User: How can a small helical protein grip a surface where exposed greasy side chains sit among charged and polar ones? My target is a DNA-binding protein from Actinomycetes, possibly just one domain of it, and I have a 66-residue minibinder.

Target: MTYRVGAYVVDTREDRVAQVIGHRGAHVQVRAPGGGTEWEVPAAALRLAVGQEREAVRLLANSDRAPAPSGCARCAELEAAWRAACAATGERTVTTGWALNRFRNHWRLDHATR

Starting binder: MTRIERLAVEIIDEALRAGSVELAIEILSRAQKKNDDQELFALMVKELKRRGSKAANALIDYLLGN

Co-folded model of the target and the binder:
Amino acid sequence: MTYRVGAYVVDTREDRVAQVIGHRGAHVQVRAPGGGTEWEVPAAALRLAVGQEREAVRLLANSDRAPAPSGCARCAELEAAWRAACAATGERTVTTGWALNRFRNHWRLDHATR
Amino acid sequence: MTRIERLAVEIIDEALRAGSVELAIEILSRAQKKNDDQELFALMVKELKRRGSKAANALIDYLLGN
């Protein structure tokens, strides 16, 4: 499946929303919403972002002028806690949602420019 | 209803009256920051499910990362 540059996708290996920025062979180059980290995903591991995933990306991209600062320890802590919760439960639950939203809220309130 | 259950209902009521998903998300985000409590979060999701509206379902999907 071919993804257009600018499309919002989910890296299903890690449940990460991203935006397509290019292609390199069988891999798709993607970037975190609102800028920042870039990585490559095998095209077979991607799916289109839908519903709330697109709205979350839109809010981050529209409300946020810059990515979180490199080396922010609180970002790393909250993302790690969210990933640990996902690993412990094996599914998306209220527990993983709570951890995710602690991470989102830190970024939104402490890093984003209005 | 318990105190925390009333709080969850009040937060969701305010969010759904906001008139847009963007404002609703901001209301929920500030409430969750102020009340860093997993039980409150669970009750907020429960109340959204009870409301069952299109707006409520969009907020559930946002909160759970679906």

Reply: It has to cover the nonpolar patches while giving nearby polar groups a partner or access to water. At the start, binder Phe41 rests against the target's Val94, Gly97, Trp98 and Asn101, while binder Asp36 and Lys33 form salt bridges with target Arg102 and Asp110, respectively. All structures and binding effects here are computed, not measured. Each step is compared with the reference, the best design so far.

User: What does Ala42→Phe do in the binder's third helix?

Reply: It scores below the reference. Ala42 only grazes target Val94, and with phenylalanine the binder has no reliably predicted placement. The ring may be too bulky for this spot.

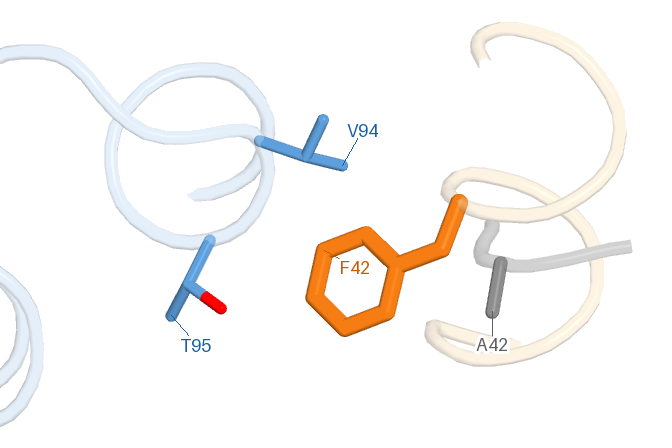
Ala42→Phe near target Val94 and Thr95, with the old side chain gray, the new one orange and target residues blue. Each close-up shows one of several predicted models, with close polar atoms joined by dashes; some don't hold up in repeat predictions, and the text doesn't count them.

User: And Asp36→Pro in the loop before that helix, with Phe41→Ile inside it?

Reply: That is a large predicted loss. The swaps remove the acid paired with target Arg102 and the ring lying against target Trp98, and the pose becomes uncertain. Either could be responsible.

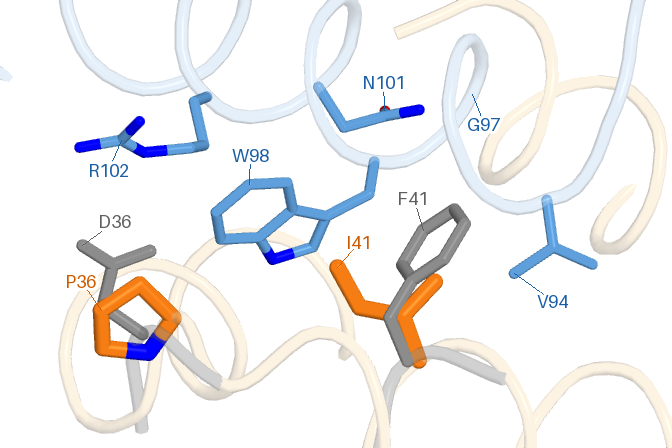
Asp36→Pro and Phe41→Ile overlaid on the reference pose, by target Val94, Trp98 and Arg102.

User: What about Glu22→Ile in the second helix?

Reply: It is predicted to be tolerated, with no real change, so the reference stays. Glutamate lies against target Leu59, whereas isoleucine just brushes target Ala56 in a shifted pose. The acid seems to contribute little in this design.

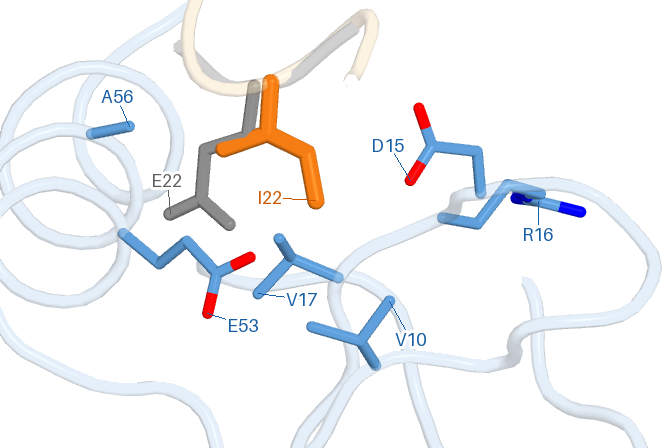
Glu22→Ile, with the old binder overlaid on the new pose, near target Arg16, Val17 and Ala56.

User: How about Asp37→Leu in the loop, with Phe41→Asn?

Reply: This is a much poorer predicted binder. Asp37 hardly reaches target Trp98, but Phe41 covers the patch around it, which a small polar amide probably does badly. No dependable pose emerges, and the pair leaves that explanation untested.

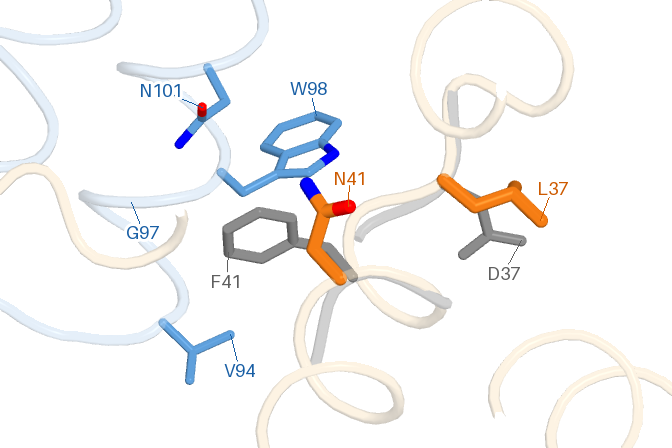
Asp37→Leu and Phe41→Asn overlaid on the reference pose, by target Val94, Gly97 and Trp98.

User: What happens with Val21→Ile and Lys33→Tyr, both in the second helix?

Reply: They give a predicted gain, and both enter the reference. Lys33 touched target Leu109 and paired with Asp110. Tyrosine lies against the target's Asn105, Leu109 and Asp110 and hydrogen-bonds to that acid, plausibly offering a broader surface while keeping a polar link. Val21 grazed target Glu55, and Ile21 has no consistent partner. The pose also shifts, bringing binder Arg30 onto target Leu109 and breaking binder Gln38's hydrogen bond to target Thr95, so tyrosine cannot take sole credit.

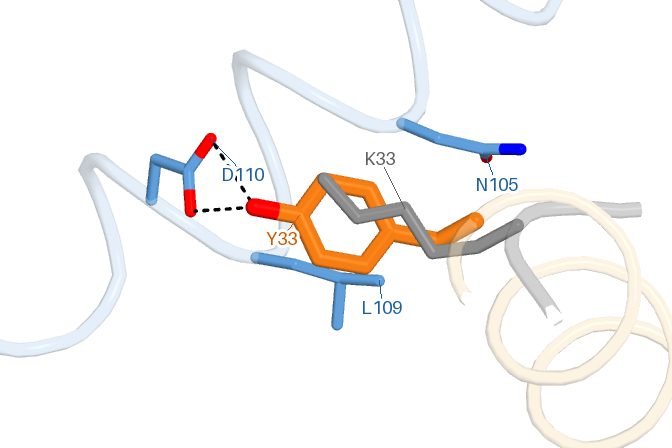
Lys33→Tyr beside target Asn105, Leu109 and Asp110.

User: And Asp36→Trp with Tyr62→Val in the fourth helix?

Reply: The pair scores far below the new reference. It gives up the salt bridge to target Arg102, along with a ring that leans on target Arg104 and hydrogen-bonds to Arg108. Neither replacement offers that chemistry, though the pose is too uncertain to show their contacts.

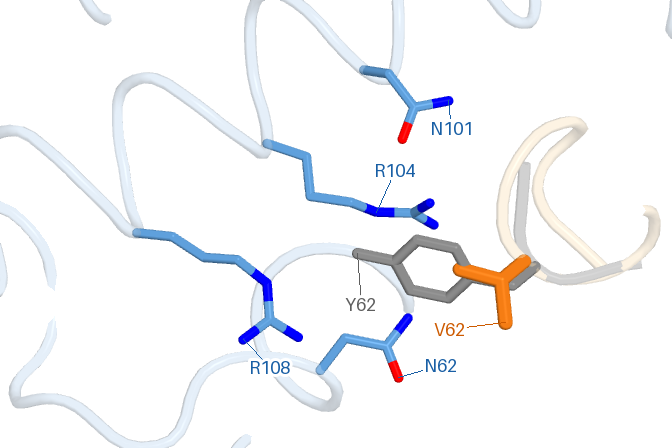
Tyr62→Val overlaid on the reference pose, near target Asn101, Arg104 and Arg108.

User: What about Phe41→Trp with Leu63→Tyr in the fourth helix?

Reply: Together they are predicted to be very damaging, and no clear placement results. Phe41 fits against the target's Gly97 and Trp98, and Leu63 hydrogen-bonds to target Asn101 through its backbone. Tyrosine keeps that backbone, so added bulk at either position is a plausible cause.

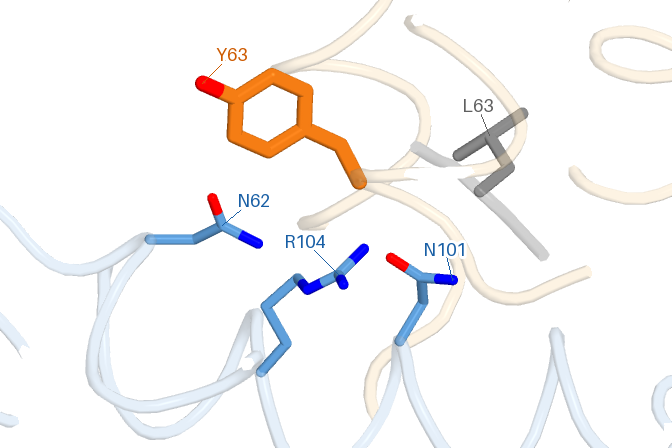
Leu63→Tyr overlaid on the reference pose, near target Asn101 and Arg104.

User: How do Glu26→Tyr in the second helix and Gly65→Asn in the tail fare?

Reply: They score far above the reference and are both carried forward. Glu26 scarcely met target Leu109, while tyrosine settles on the target's nonpolar Ala56 and Leu59. Asn65 rests against target Arg92, which glycine only skimmed.

Elsewhere, the backbone of binder Gly19 now hydrogen-bonds to target Arg47, binder Ser20 to target Glu53, and binder Ile21 to target Asp15, backbone to backbone. Binder Ser29 loses its bond to target Asn105, and binder Arg30 leaves target Leu109. The benefit may come from this wider rearrangement as much as from either side chain.

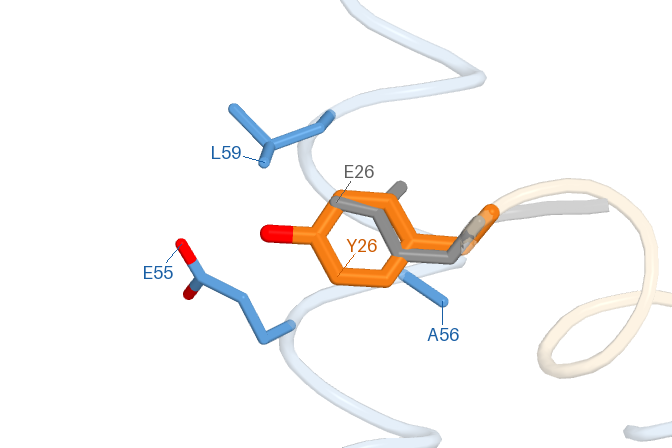
Glu26→Tyr, with the old binder overlaid on the new pose, by target Glu55, Ala56 and Leu59.

User: What does Glu22→Phe with Tyr26→Val do?

Reply: It is expected to give a much weaker binder. In the current reference, Glu22 lies against the target's Arg16, Val17 and Val57, forming a salt bridge with Arg16 and a hydrogen bond to Val17's backbone. Phenylalanine touches target Arg16, Val17 and Leu60 but makes neither polar link, and the backbone bonds of binder Gly19 and Ile21 disappear. Val26 still covers target Ala56 and Leu59, so position 22 is the likelier cause.

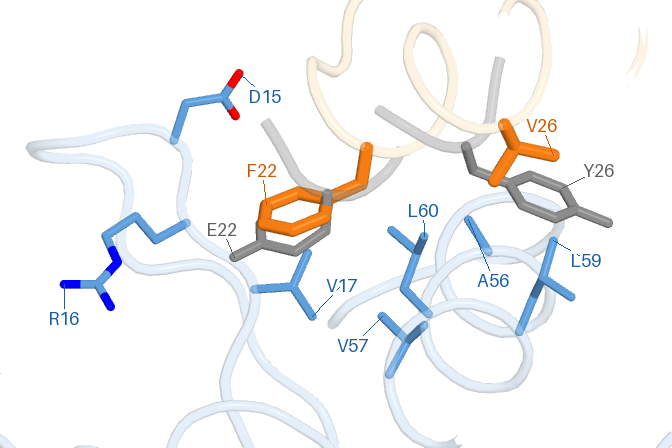
Glu22→Phe and Tyr26→Val among target Arg16, Val17, Ala56, Leu59 and Leu60.

User: And Gln38→Leu in the third helix, with Ala58→Asp in the fourth?

Reply: The predicted loss is large. Leucine keeps glutamine's contact with target Trp98, while Asp58 finds no steady partner where alanine brushed target Arg16. Those local changes explain little. Farther away some contacts form, but binder Gly19 and Ser20 lose their hydrogen bonds, and binder Lys54 loses its salt bridge to target Glu14.

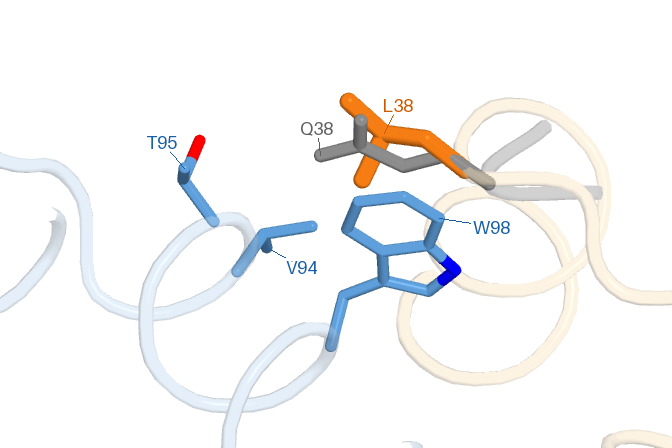
Gln38→Leu beside target Val94, Thr95 and Trp98.

User: What about Asp37→Glu with Leu63→Tyr?

Reply: This step scores far below the reference, with no trustworthy pose. Asp37 sits at the fringe of target Trp98, and Leu63's backbone bonds to target Asn101. Tyr63 recurs in a large predicted loss, which makes it suspect, although it is not tested alone.

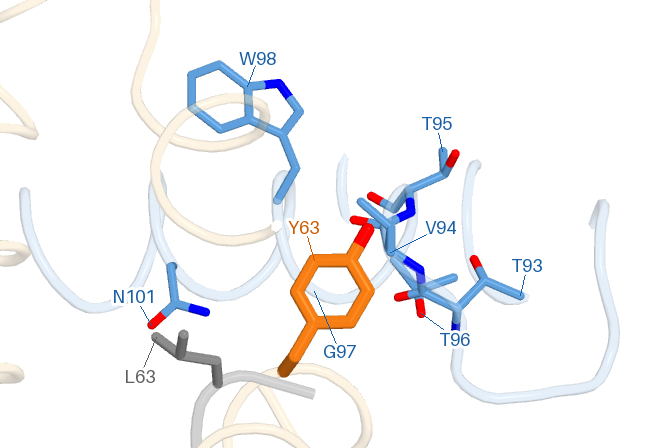
Leu63→Tyr overlaid on the reference pose, with target Gly97, Trp98 and Asn101.

User: What does Gln32→Lys do in the second helix?

Reply: It is predicted to be severely damaging. Glutamine nestles against the target's Trp98, Asn101 and Arg102 and hydrogen-bonds to Asn105. Lysine may be repelled by that arginine, but there is no reliable pose to confirm it.

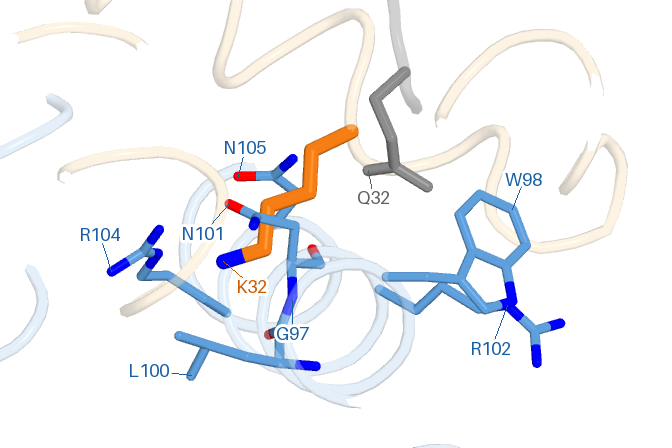
Gln32→Lys overlaid on the reference pose, among target Trp98, Asn101, Arg102 and Asn105.

User: And Tyr26→Ile?

Reply: It scores about level with the reference, which keeps tyrosine. Isoleucine covers the same target Ala56 and Leu59 and reaches Leu60, while binder Ser29 regains its bond to target Asn105. Nonpolar coverage appears to matter more here than an aromatic ring.

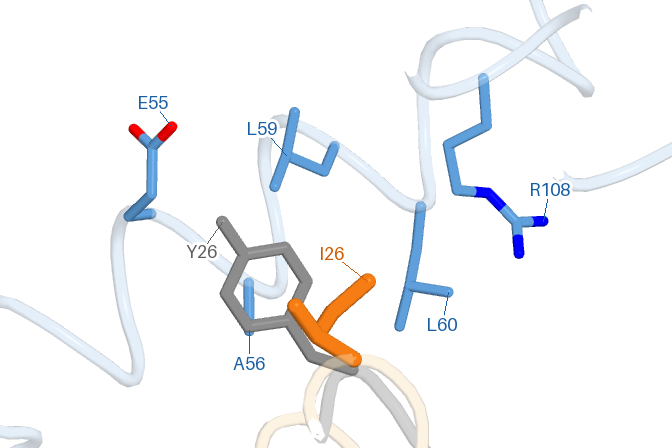
Tyr26→Ile near target Ala56, Leu59 and Leu60.

User: How about Glu22→Arg with Leu63→Val?

Reply: The result is a far poorer predicted binder whose placement is unresolved. A positive charge replaces the acid paired with target Arg16, probably causing repulsion. Valine, less suited to helices than leucine, might also disturb the backbone bond to target Asn101.

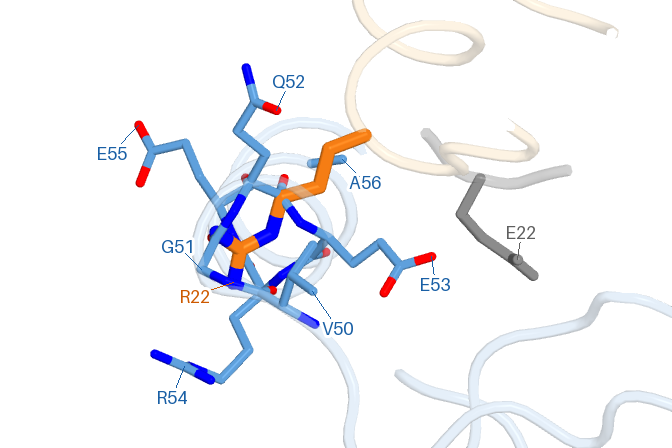
Glu22→Arg overlaid on the reference pose, with target Gln52, Glu53 and Ala56.

User: What happens with Gln32→Ile?

Reply: It is predicted to be advantageous and joins the reference. Isoleucine keeps the contact with target Trp98 but drops glutamine's contacts with target Asn101, Arg102 and Asn105, and binder Phe41 also leaves Asn101. Lost contacts do not explain a gain. Perhaps a compact, uncharged hydrophobe suits the tryptophan better than either glutamine or lysine does.

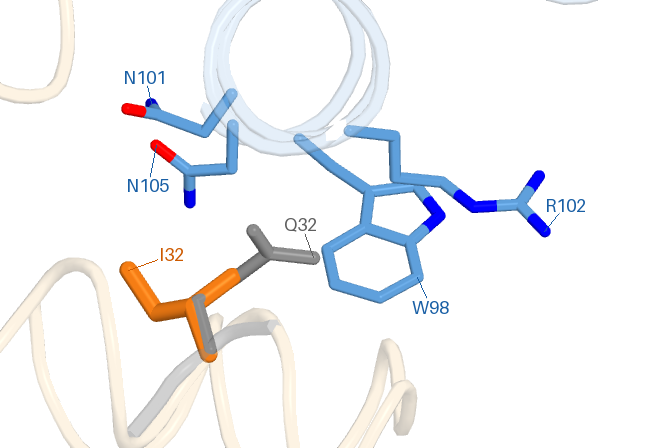
Gln32→Ile beside target Trp98, Asn101, Arg102 and Asn105.

User: And Glu22→Leu by itself?

Reply: That brings a large predicted loss. Leucine touches target Val17 and Ala56 but cannot pair with Arg16 or bond to Val17's backbone. Binder Gly19 and Ile21 lose their backbone bonds too, and a new contact between binder Val45 and target Val94 does not compensate. This isolated swap suggests that glutamate now anchors its whole neighborhood.

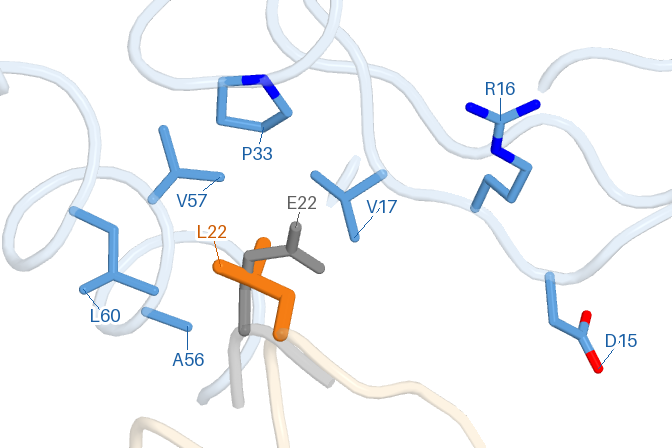
Glu22→Leu among target Arg16, Val17, Ala56 and Val57.

User: What about Ile21→Arg with Glu22→Asp?

Reply: This variant is expected to be a weaker binder. Arg21 keeps the backbone bond to target Asp15 but loses isoleucine's contact with Arg16. Aspartate still bonds to target Val17's backbone, yet forms no salt bridge with Arg16, perhaps because it is too short. Either swap may contribute.

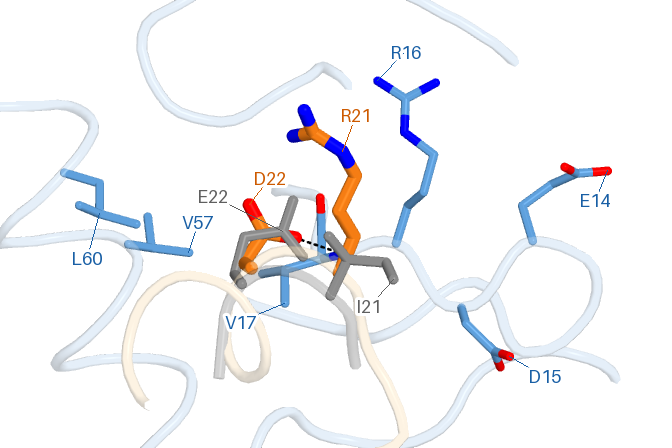
Ile21→Arg and Glu22→Asp near target Asp15, Arg16, Val17 and Val57.

User: And Ser29→Ala in the second helix, with Asp36→Ala?

Reply: They score far below the reference. Position 29 loses its backbone bond to target Asn105, and Ala36 merely skims target Trp98 where aspartate paired with Arg102. The pose shifts, and binder Tyr62 and Asn65 lose hydrogen bonds to target Arg104 and Arg92, respectively. One or both original residues may help hold the binder in register.

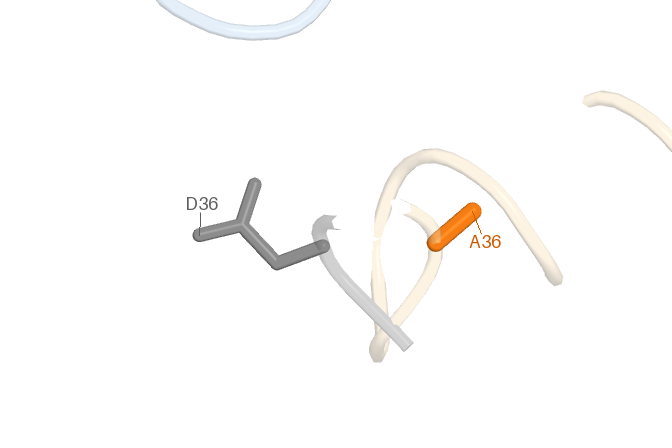
Asp36→Ala, with the old binder overlaid on the new pose.

User: Which design comes out best, and what does this target want?

Reply: The best carries Val21→Ile, Glu26→Tyr, Gln32→Ile, Lys33→Tyr and Gly65→Asn. It scores far above the start, and its interface is predicted with confidence.

Final binder: MTRIERLAVEIIDEALRAGSIELAIYILSRAIYKNDDQELFALMVKELKRRGSKAANALIDYLLNN

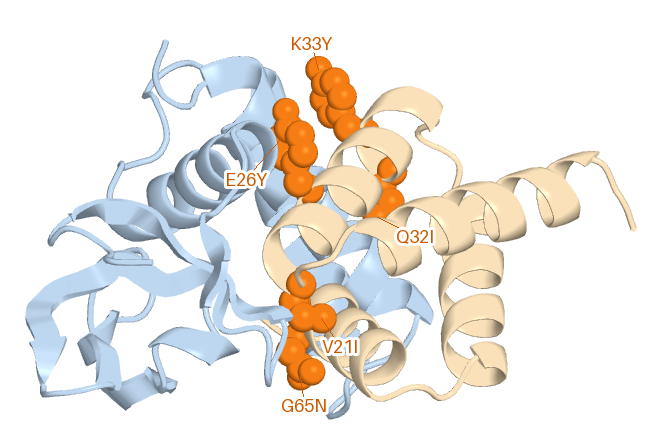
The whole final complex, with the target pale blue, the binder pale orange and side chains that differ from the start as orange spheres.

The predictions favor nonpolar coverage flanked by well-matched polar anchors. For coverage, they favor tyrosine or isoleucine at binder position 26 over target Ala56 and Leu59, and binder Ile32 and Phe41 against target Trp98. Binder Tyr33 and Tyr62 combine ring packing with hydrogen bonds, around target Asp110 and Arg104 respectively.

The clearest polar anchor is binder Glu22, once it reaches target Arg16 and Val17, supported by hydrogen bonds from binder residues 19 to 21. Binder Asp36 supplies an acid for target Arg102, and binder Leu63 and Asn65 link to target Asn101 and Arg92. The evidence is firmest at binder positions 22, 26 and 32, since the other anchors are changed only in pairs, if at all.

The predictions disfavor removing the engaged acid at 22, lysine at 32 and a bulky ring at 42. More tentatively, they argue against replacing binder Asp36, Phe41, Tyr62 or Leu63.